The surface this nanobody covers on bacterial holo-[acyl-carrier-protein] synthase is a stretch of helix with loops beside it. Glutamates sit next to a leucine and an isoleucine on the helix, and the loops carry lysines, so charged and oily side chains lie close together.

Target sequence: MSNIHGIGVDQVNLNRVRKILKKSKSKFEARCFTNHEIEYANKFNDPAKRLGARFAAKEAVMKSLGKGWRELKWKEIEITGGGKPTVNLYGNASELAEINKIGTIHVSLSHENETAIAFVVSEVA

Starting nanobody: QVQLQESGGGLVQPGGSLRLSCAASGTDFSLNTMGWYRQAPGKERELVASINSEGIALYAESVEGRFTISRDNVKNTLYLQMNSLKPEDTAMYYCRDKDTKSWGQGTQVTVSS

The two are predicted to dock like this:
């Protein structure tokens, strides 16, 4: 008997994130991140590393939520915590999790060189 | 005070159709996310469909393709069109305003030969 609802994985090129932040910082941040996530990332010398990891995590979370995830907005998924990421869901992401009976969502983040990767497992409620 | 009143339930044969209505008052209906829940005997209440203020609808897998949620923001009324009904759809159906966390009293749907 399995408790897994879904799995998601995503990776992001941090150099690409740095280019976006150079060209369109305000638009990218406003579309993709909560104020909490932006404030957290700005505590570090290279905010792209934290923002990139959260971007990958949000996509991985979306994929793990199942059918309907393509209708979600990035800011409806918030990744908090430094060492042990926590997922907060709002709006349609929260509705999708409820309707698909999703319980705990686990996130693991890693990076190597200029690639950030996120791995997500969503459990059945 | 928020009030939600469901109607349109009843007894229907398998394969039949029903349309549920939920009249809302005492709330900013057009701004709120609304949902239809159901509870079969001995089971937990479950969300079967929701619709947000922009008209984006979500459906449980068990009802997708058969049920359609809609809203009329002029009449402050939520609807659930239920087609191709199955015995496992038998339940008390509840309207919920997800923003105010208010519940209606429910309307019974029974699908039986």

Every structure and binding outcome here is a computer prediction, and none has been measured at the bench. Residues are numbered sequentially along each chain, without an antibody numbering scheme.

In the starting model, the binder's T33, L47, L58 and A60 rest against the helix, while its Y37 and N52 hydrogen-bond to target E98 and N92, respectively. Salt bridges join binder E46 to target K101, binder E64 to target K67, and binder K98 to target E95 and E98. Each mutant carries script-chosen replacements in the binder and is compared with the parent sequence, meaning the best design up to that point.

L58T + Y59S is predicted to bind far worse. In the parent sequence, these CDR2 residues have unequal roles: L58 lies against target E95 and L96, while Y59 only grazes target I99. The mutant cannot be placed reliably on the target, so its contacts are unknown. Losing leucine's oily surface is a plausible cause, though the replacements are not tested separately.

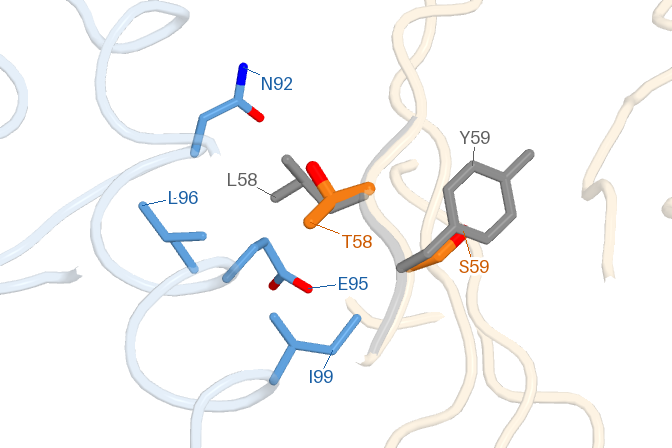
L58T + Y59S overlaid on the parent pose near target N92, E95, L96 and I99, with old side chains gray, new ones orange and target residues blue. Dashes in these pictures mark polar contacts in a single prediction; only those that persist from model to model count as bonds in the text.

With T33V + Y59P, predicted affinity falls sharply. T33, in CDR1, touches target E95, and valine keeps its shape while removing its hydroxyl. Proline at 59 restricts the backbone and could disturb neighboring L58. Either might matter, but there is no dependable model of the complex to tell.

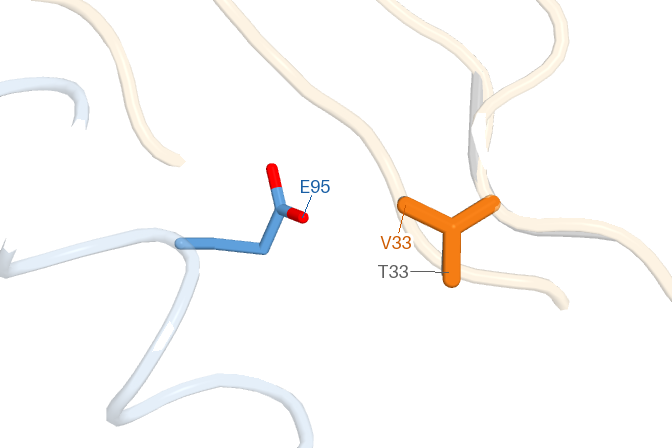
T33V overlaid on the parent pose beside target E95.

The predicted effect of T33H + S50N is strongly negative. Both original side chains are small and near target E95, with S50 of CDR2 just brushing it and target I99. Larger residues may crowd the helix, although their placement is uncertain.

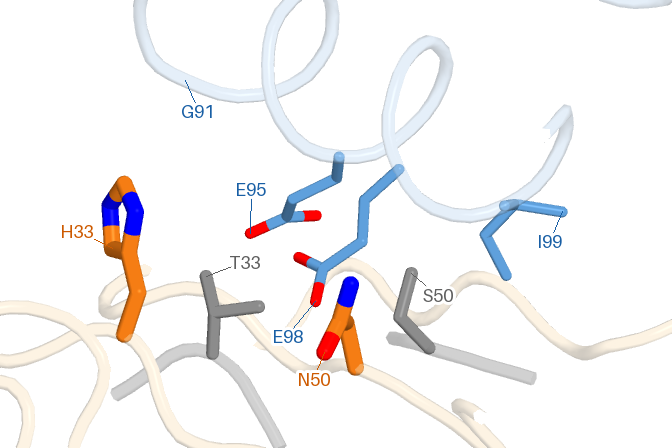
T33H + S50N with target G91, E95, E98 and I99.

I56H is predicted to bind worse. This CDR2 isoleucine makes only glancing contact with target N92, and the more polar histidine yields no trustworthy binding geometry. So faint a contact does little to explain the loss.

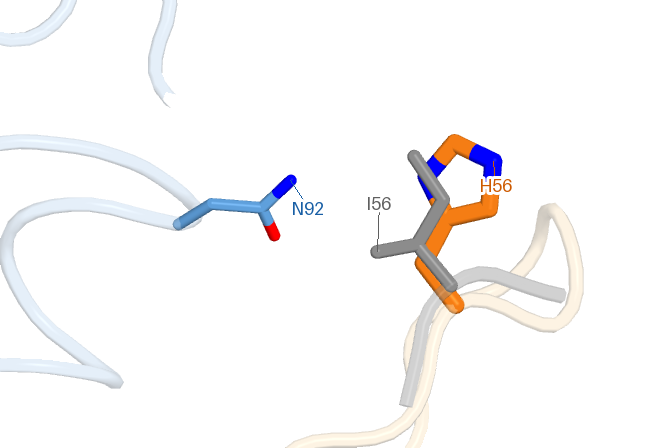
I56H beside target N92.

For T33Y, predicted affinity falls. A compact side chain against target E95 gives way to a large aromatic ring, and the binder's position becomes uncertain. Since this replacement comes alone, it suggests that position 33 has limited room.

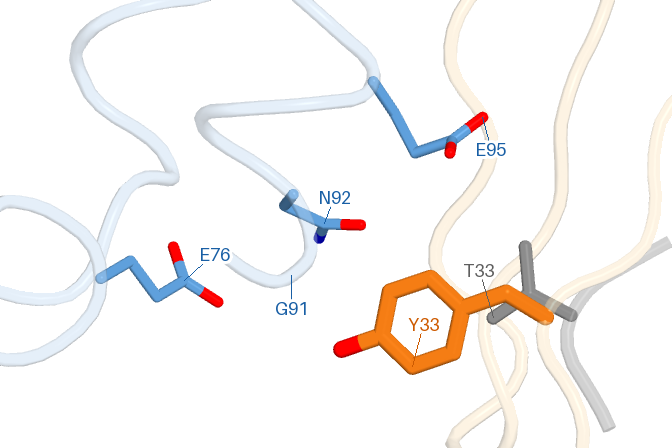
T33Y with target E76, G91, N92 and E95.

L31E + G55L has a negative predicted effect. Neither L31 in CDR1 nor G55 in CDR2 touches the target consistently, and the mutant has no clear docking arrangement, so contacts offer no explanation. Glycine allows turns that leucine resists, which makes altered loop shape one possibility.

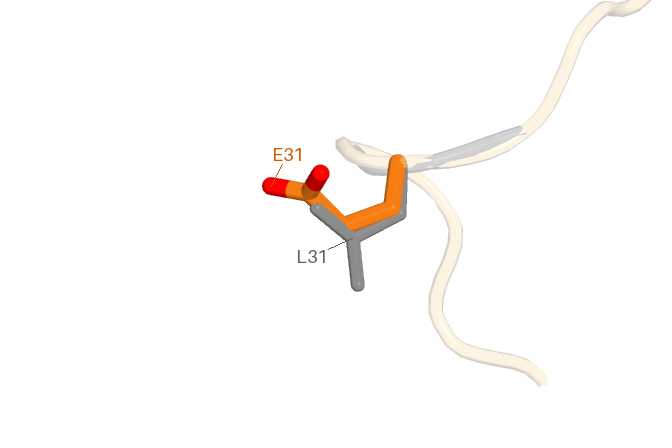
L31E overlaid on the parent pose, with no target residue close enough to draw.

S50R + E54Y is predicted to bind much worse. Within CDR2, a long, positive arginine replaces the serine near target E95 and I99, while tyrosine removes a negative charge at the edge of target K73. Crowding or lost attraction could be responsible, but the new contacts cannot be read with confidence.

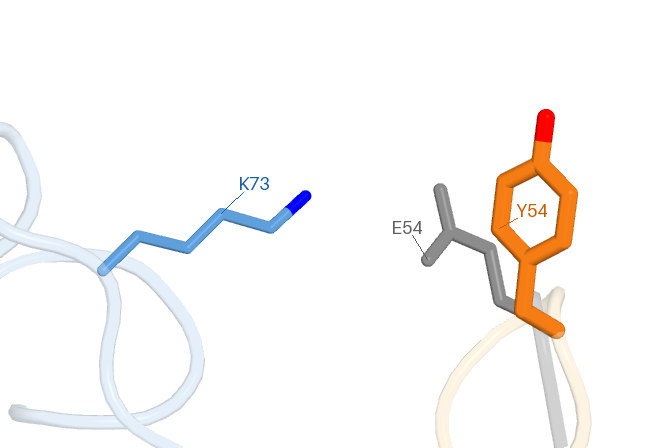
E54Y overlaid on the parent pose beside target K73.

With S50T + Y59T, predicted affinity rises, and this mutant becomes the parent sequence. Where serine only brushed target E95, T50 now sits against it, while T59 grazes target I99 much as tyrosine did. Threonine's extra methyl group may fill a small gap that suits asparagine or arginine less well, although the gain belongs to the pair. It comes despite the loss of the hydrogen bond between binder N52 and target N92.

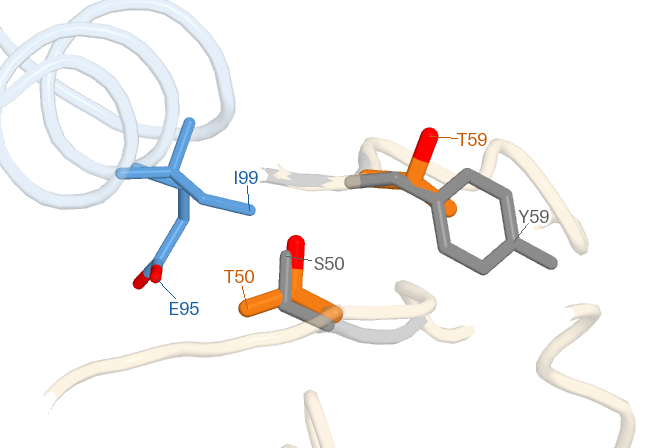
S50T + Y59T with target E95 and I99.

The predicted effect of L58V + T59I is strongly negative. Valine is still hydrophobic, but it is shorter than leucine and may not reach target E95 and L96. Isoleucine also removes the hydroxyl at 59, near target I99. The complex is too uncertain to separate these effects.

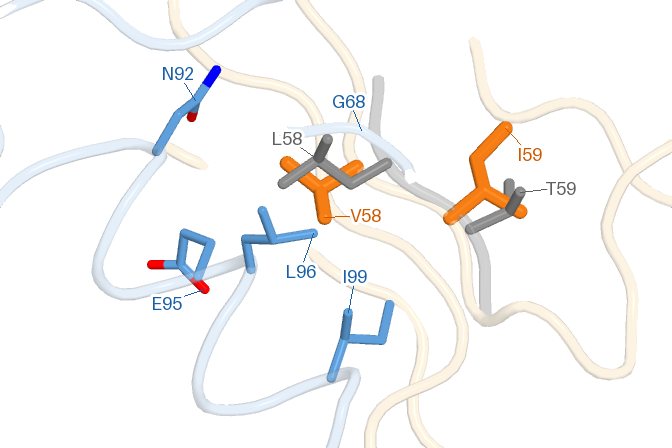
L58V + T59I with target G68, N92, E95, L96 and I99.

T33Y + L58R is predicted to bind far worse. Both replacements change residues resting on target E95, and no convincing arrangement emerges. Tyrosine was already unfavorable alone in the starting design. Arginine may add to the cost by bringing a charge to where leucine met the oily target L96.

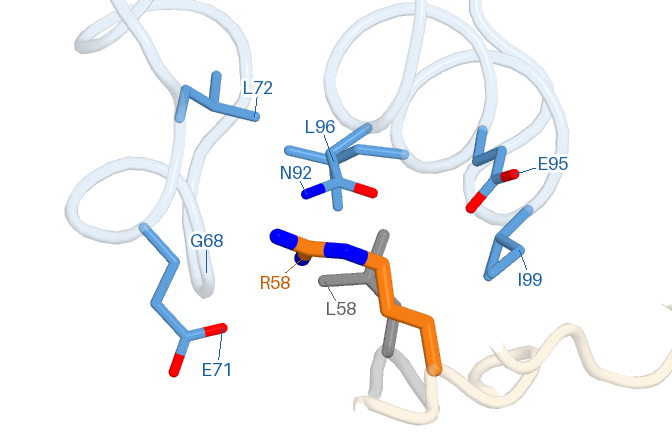
L58R with target residues including E71, N92, E95 and L96.

For L31I + N52D, the predicted effect is positive, and both replacements join the parent sequence. In CDR2, N52 had been left barely reaching target N92, whereas D52 nestles against it and restores the hydrogen bond. Aspartate's carboxylate is a good acceptor for an asparagine amide, which may explain the gain. Binder L58 also picks up contact with target E71. I31, like the leucine before it, has no lasting target contact, though an indirect contribution remains possible.

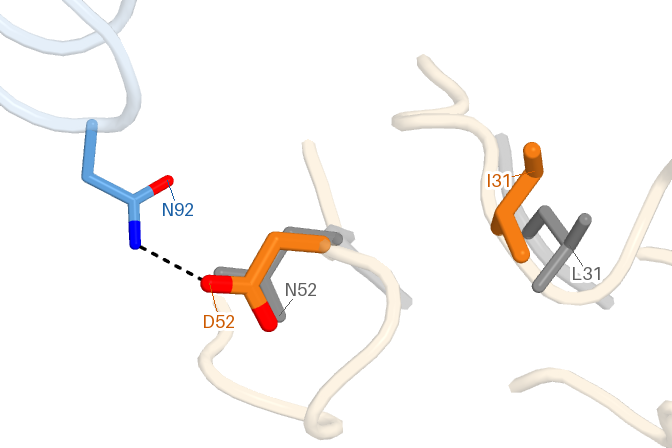
L31I + N52D with target N92.

S53K is predicted to bind better and is carried into the parent sequence. Neither serine nor lysine at this CDR2 position holds a contact with the target, so the interface gives no direct explanation. Longer-range electrostatics or a shift in the loop's preferred shape could be involved.

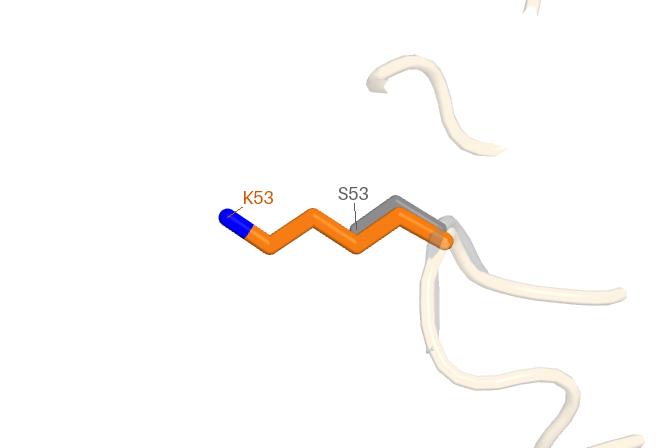
S53K, with no target residue close enough to draw.

With I56N, predicted affinity falls steeply. In the current parent sequence, I56 leans on target E71, while the asparagine mutant has no well-defined placement. Together with the earlier histidine result, this suggests that a hydrophobic side chain suits position 56 better than a polar one. Even a glutamate offers nonpolar carbons for such a residue to lie against.

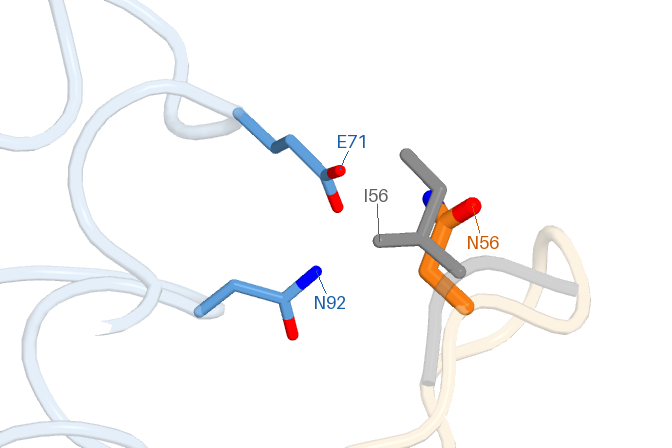
I56N with target E71 and N92.

K98N has a strongly negative predicted effect. The binder's K98, in CDR3, lies along target E95 and forms salt bridges with both it and target E98. Asparagine is shorter and neutral, so although its location is unresolved, it cannot supply that charge pairing. This is the likely reason for the loss.

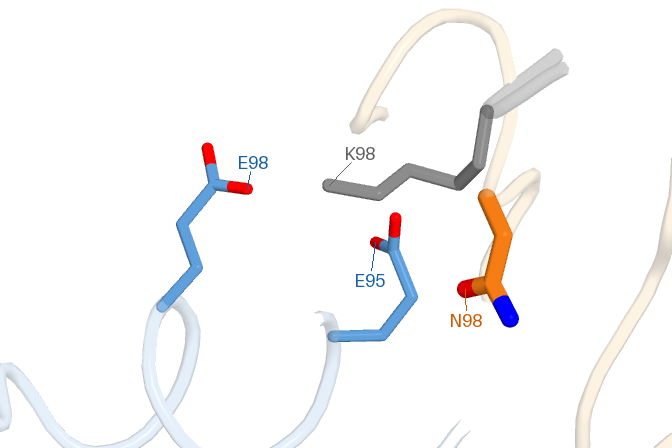
K98N with target E95 and E98.

A57T + L58R is predicted to bind much worse. A57, in CDR2, has no regular partner on the target, but L58 now touches target E71, N92, E95 and L96. The mutant gives no reliable contacts to compare. Arginine again accompanies a large drop, suggesting that nearby glutamates do not make up for losing leucine's fit, though threonine may share the blame.

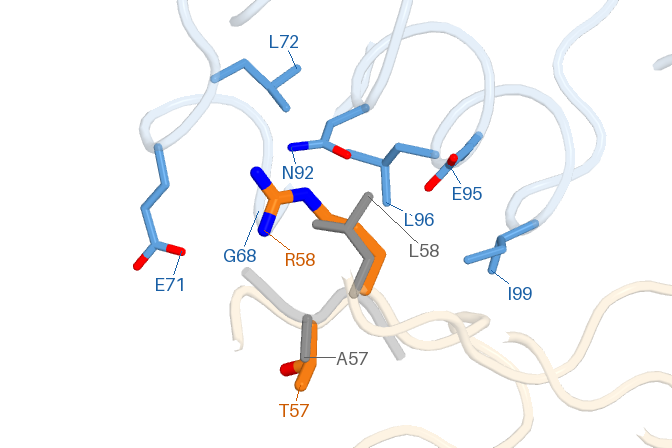
A57T + L58R with target residues including E71, N92, E95 and L96.

Predicted affinity falls a long way with D52R + K98R. At 52, a short hydrogen-bond partner for target N92 becomes long and oppositely charged. At 98, the positive charge facing target E95 and E98 is kept, but its reach and shape change. With the binding geometry unclear, this pair cannot show whether arginine at 98 would be tolerated alone.

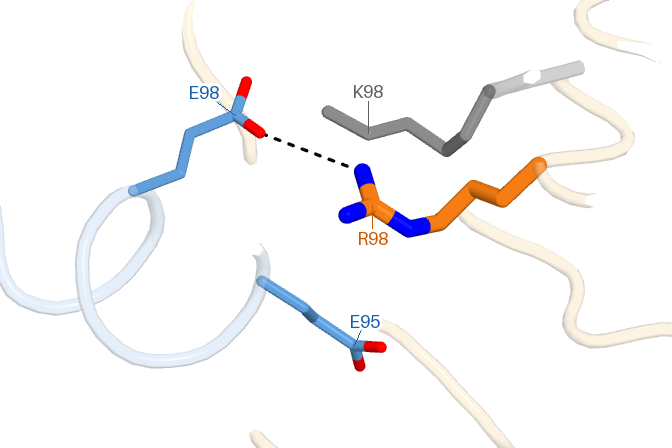
K98R with target E95 and E98.

L58P is predicted to bind far worse. Proline lacks leucine's reach toward target E71, N92, E95 and L96, and it removes a backbone hydrogen-bond donor. The model does not settle on a bound position, and either lost packing or a distorted backbone could account for the result.

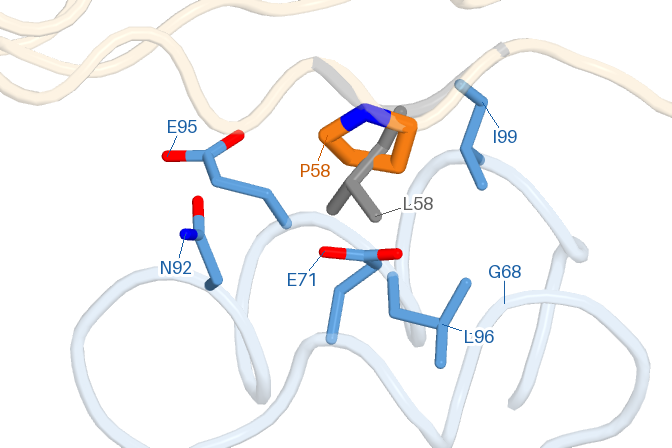
L58P overlaid on the parent pose near target G68, E71, N92, E95, L96 and I99.

The best design overall carries L31I + S50T + N52D + S53K + Y59T. It is predicted to bind far better than the starting nanobody, with moderate confidence in the modelled interface.

Final sequence: QVQLQESGGGLVQPGGSLRLSCAASGTDFSINTMGWYRQAPGKERELVATIDKEGIALTAESVEGRFTISRDNVKNTLYLQMNSLKPEDTAMYYCRDKDTKSWGQGTQVTVSS

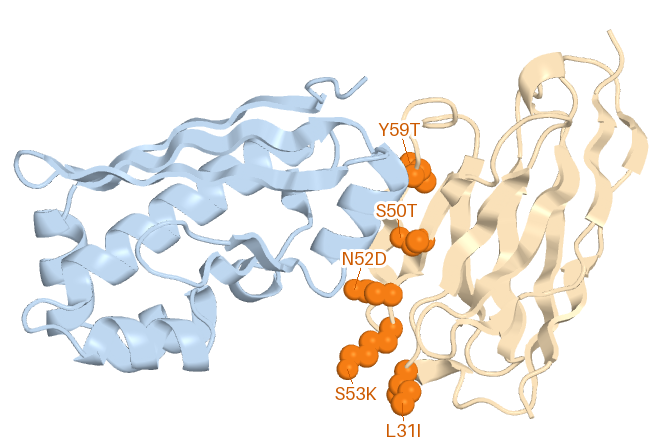
The whole final complex, with the target pale blue, the binder pale orange and side chains that differ from the start as orange spheres.

The predictions favor a binder that fits closely against the target's helix and complements the charges around it. Single replacements support keeping lysine at binder position 98 for target E95 and E98, leucine at 58 for the patch around target L96, and hydrophobic isoleucine at 56 beside target E71. Compact threonines at 33 and 50 suit the space next to target E95, and aspartate at 52 offers target N92 a hydrogen bond, although the evidence for 50 and 52 comes from paired replacements. Lysine at 53 is favored for reasons the contacts do not reveal.

The framework carries much of the remaining modelled interface. Binder Y37 hydrogen-bonds to target E98, binder L47 and A60 cover target I99, and binder E46 and E64 pair with target K101 and K67. None of these was varied, so their importance is inferred from structure alone. In CDR2, E54 adds a similar salt bridge to target K73.

The predictions argue against bulky side chains at binder positions 33 and 50, polar ones at 56, shorter, charged or backbone-restricting ones at 58, and loss of the positive charge at 98. A nearby glutamate on the target is not reason enough to introduce arginine, since size and shape appear to matter here alongside charge.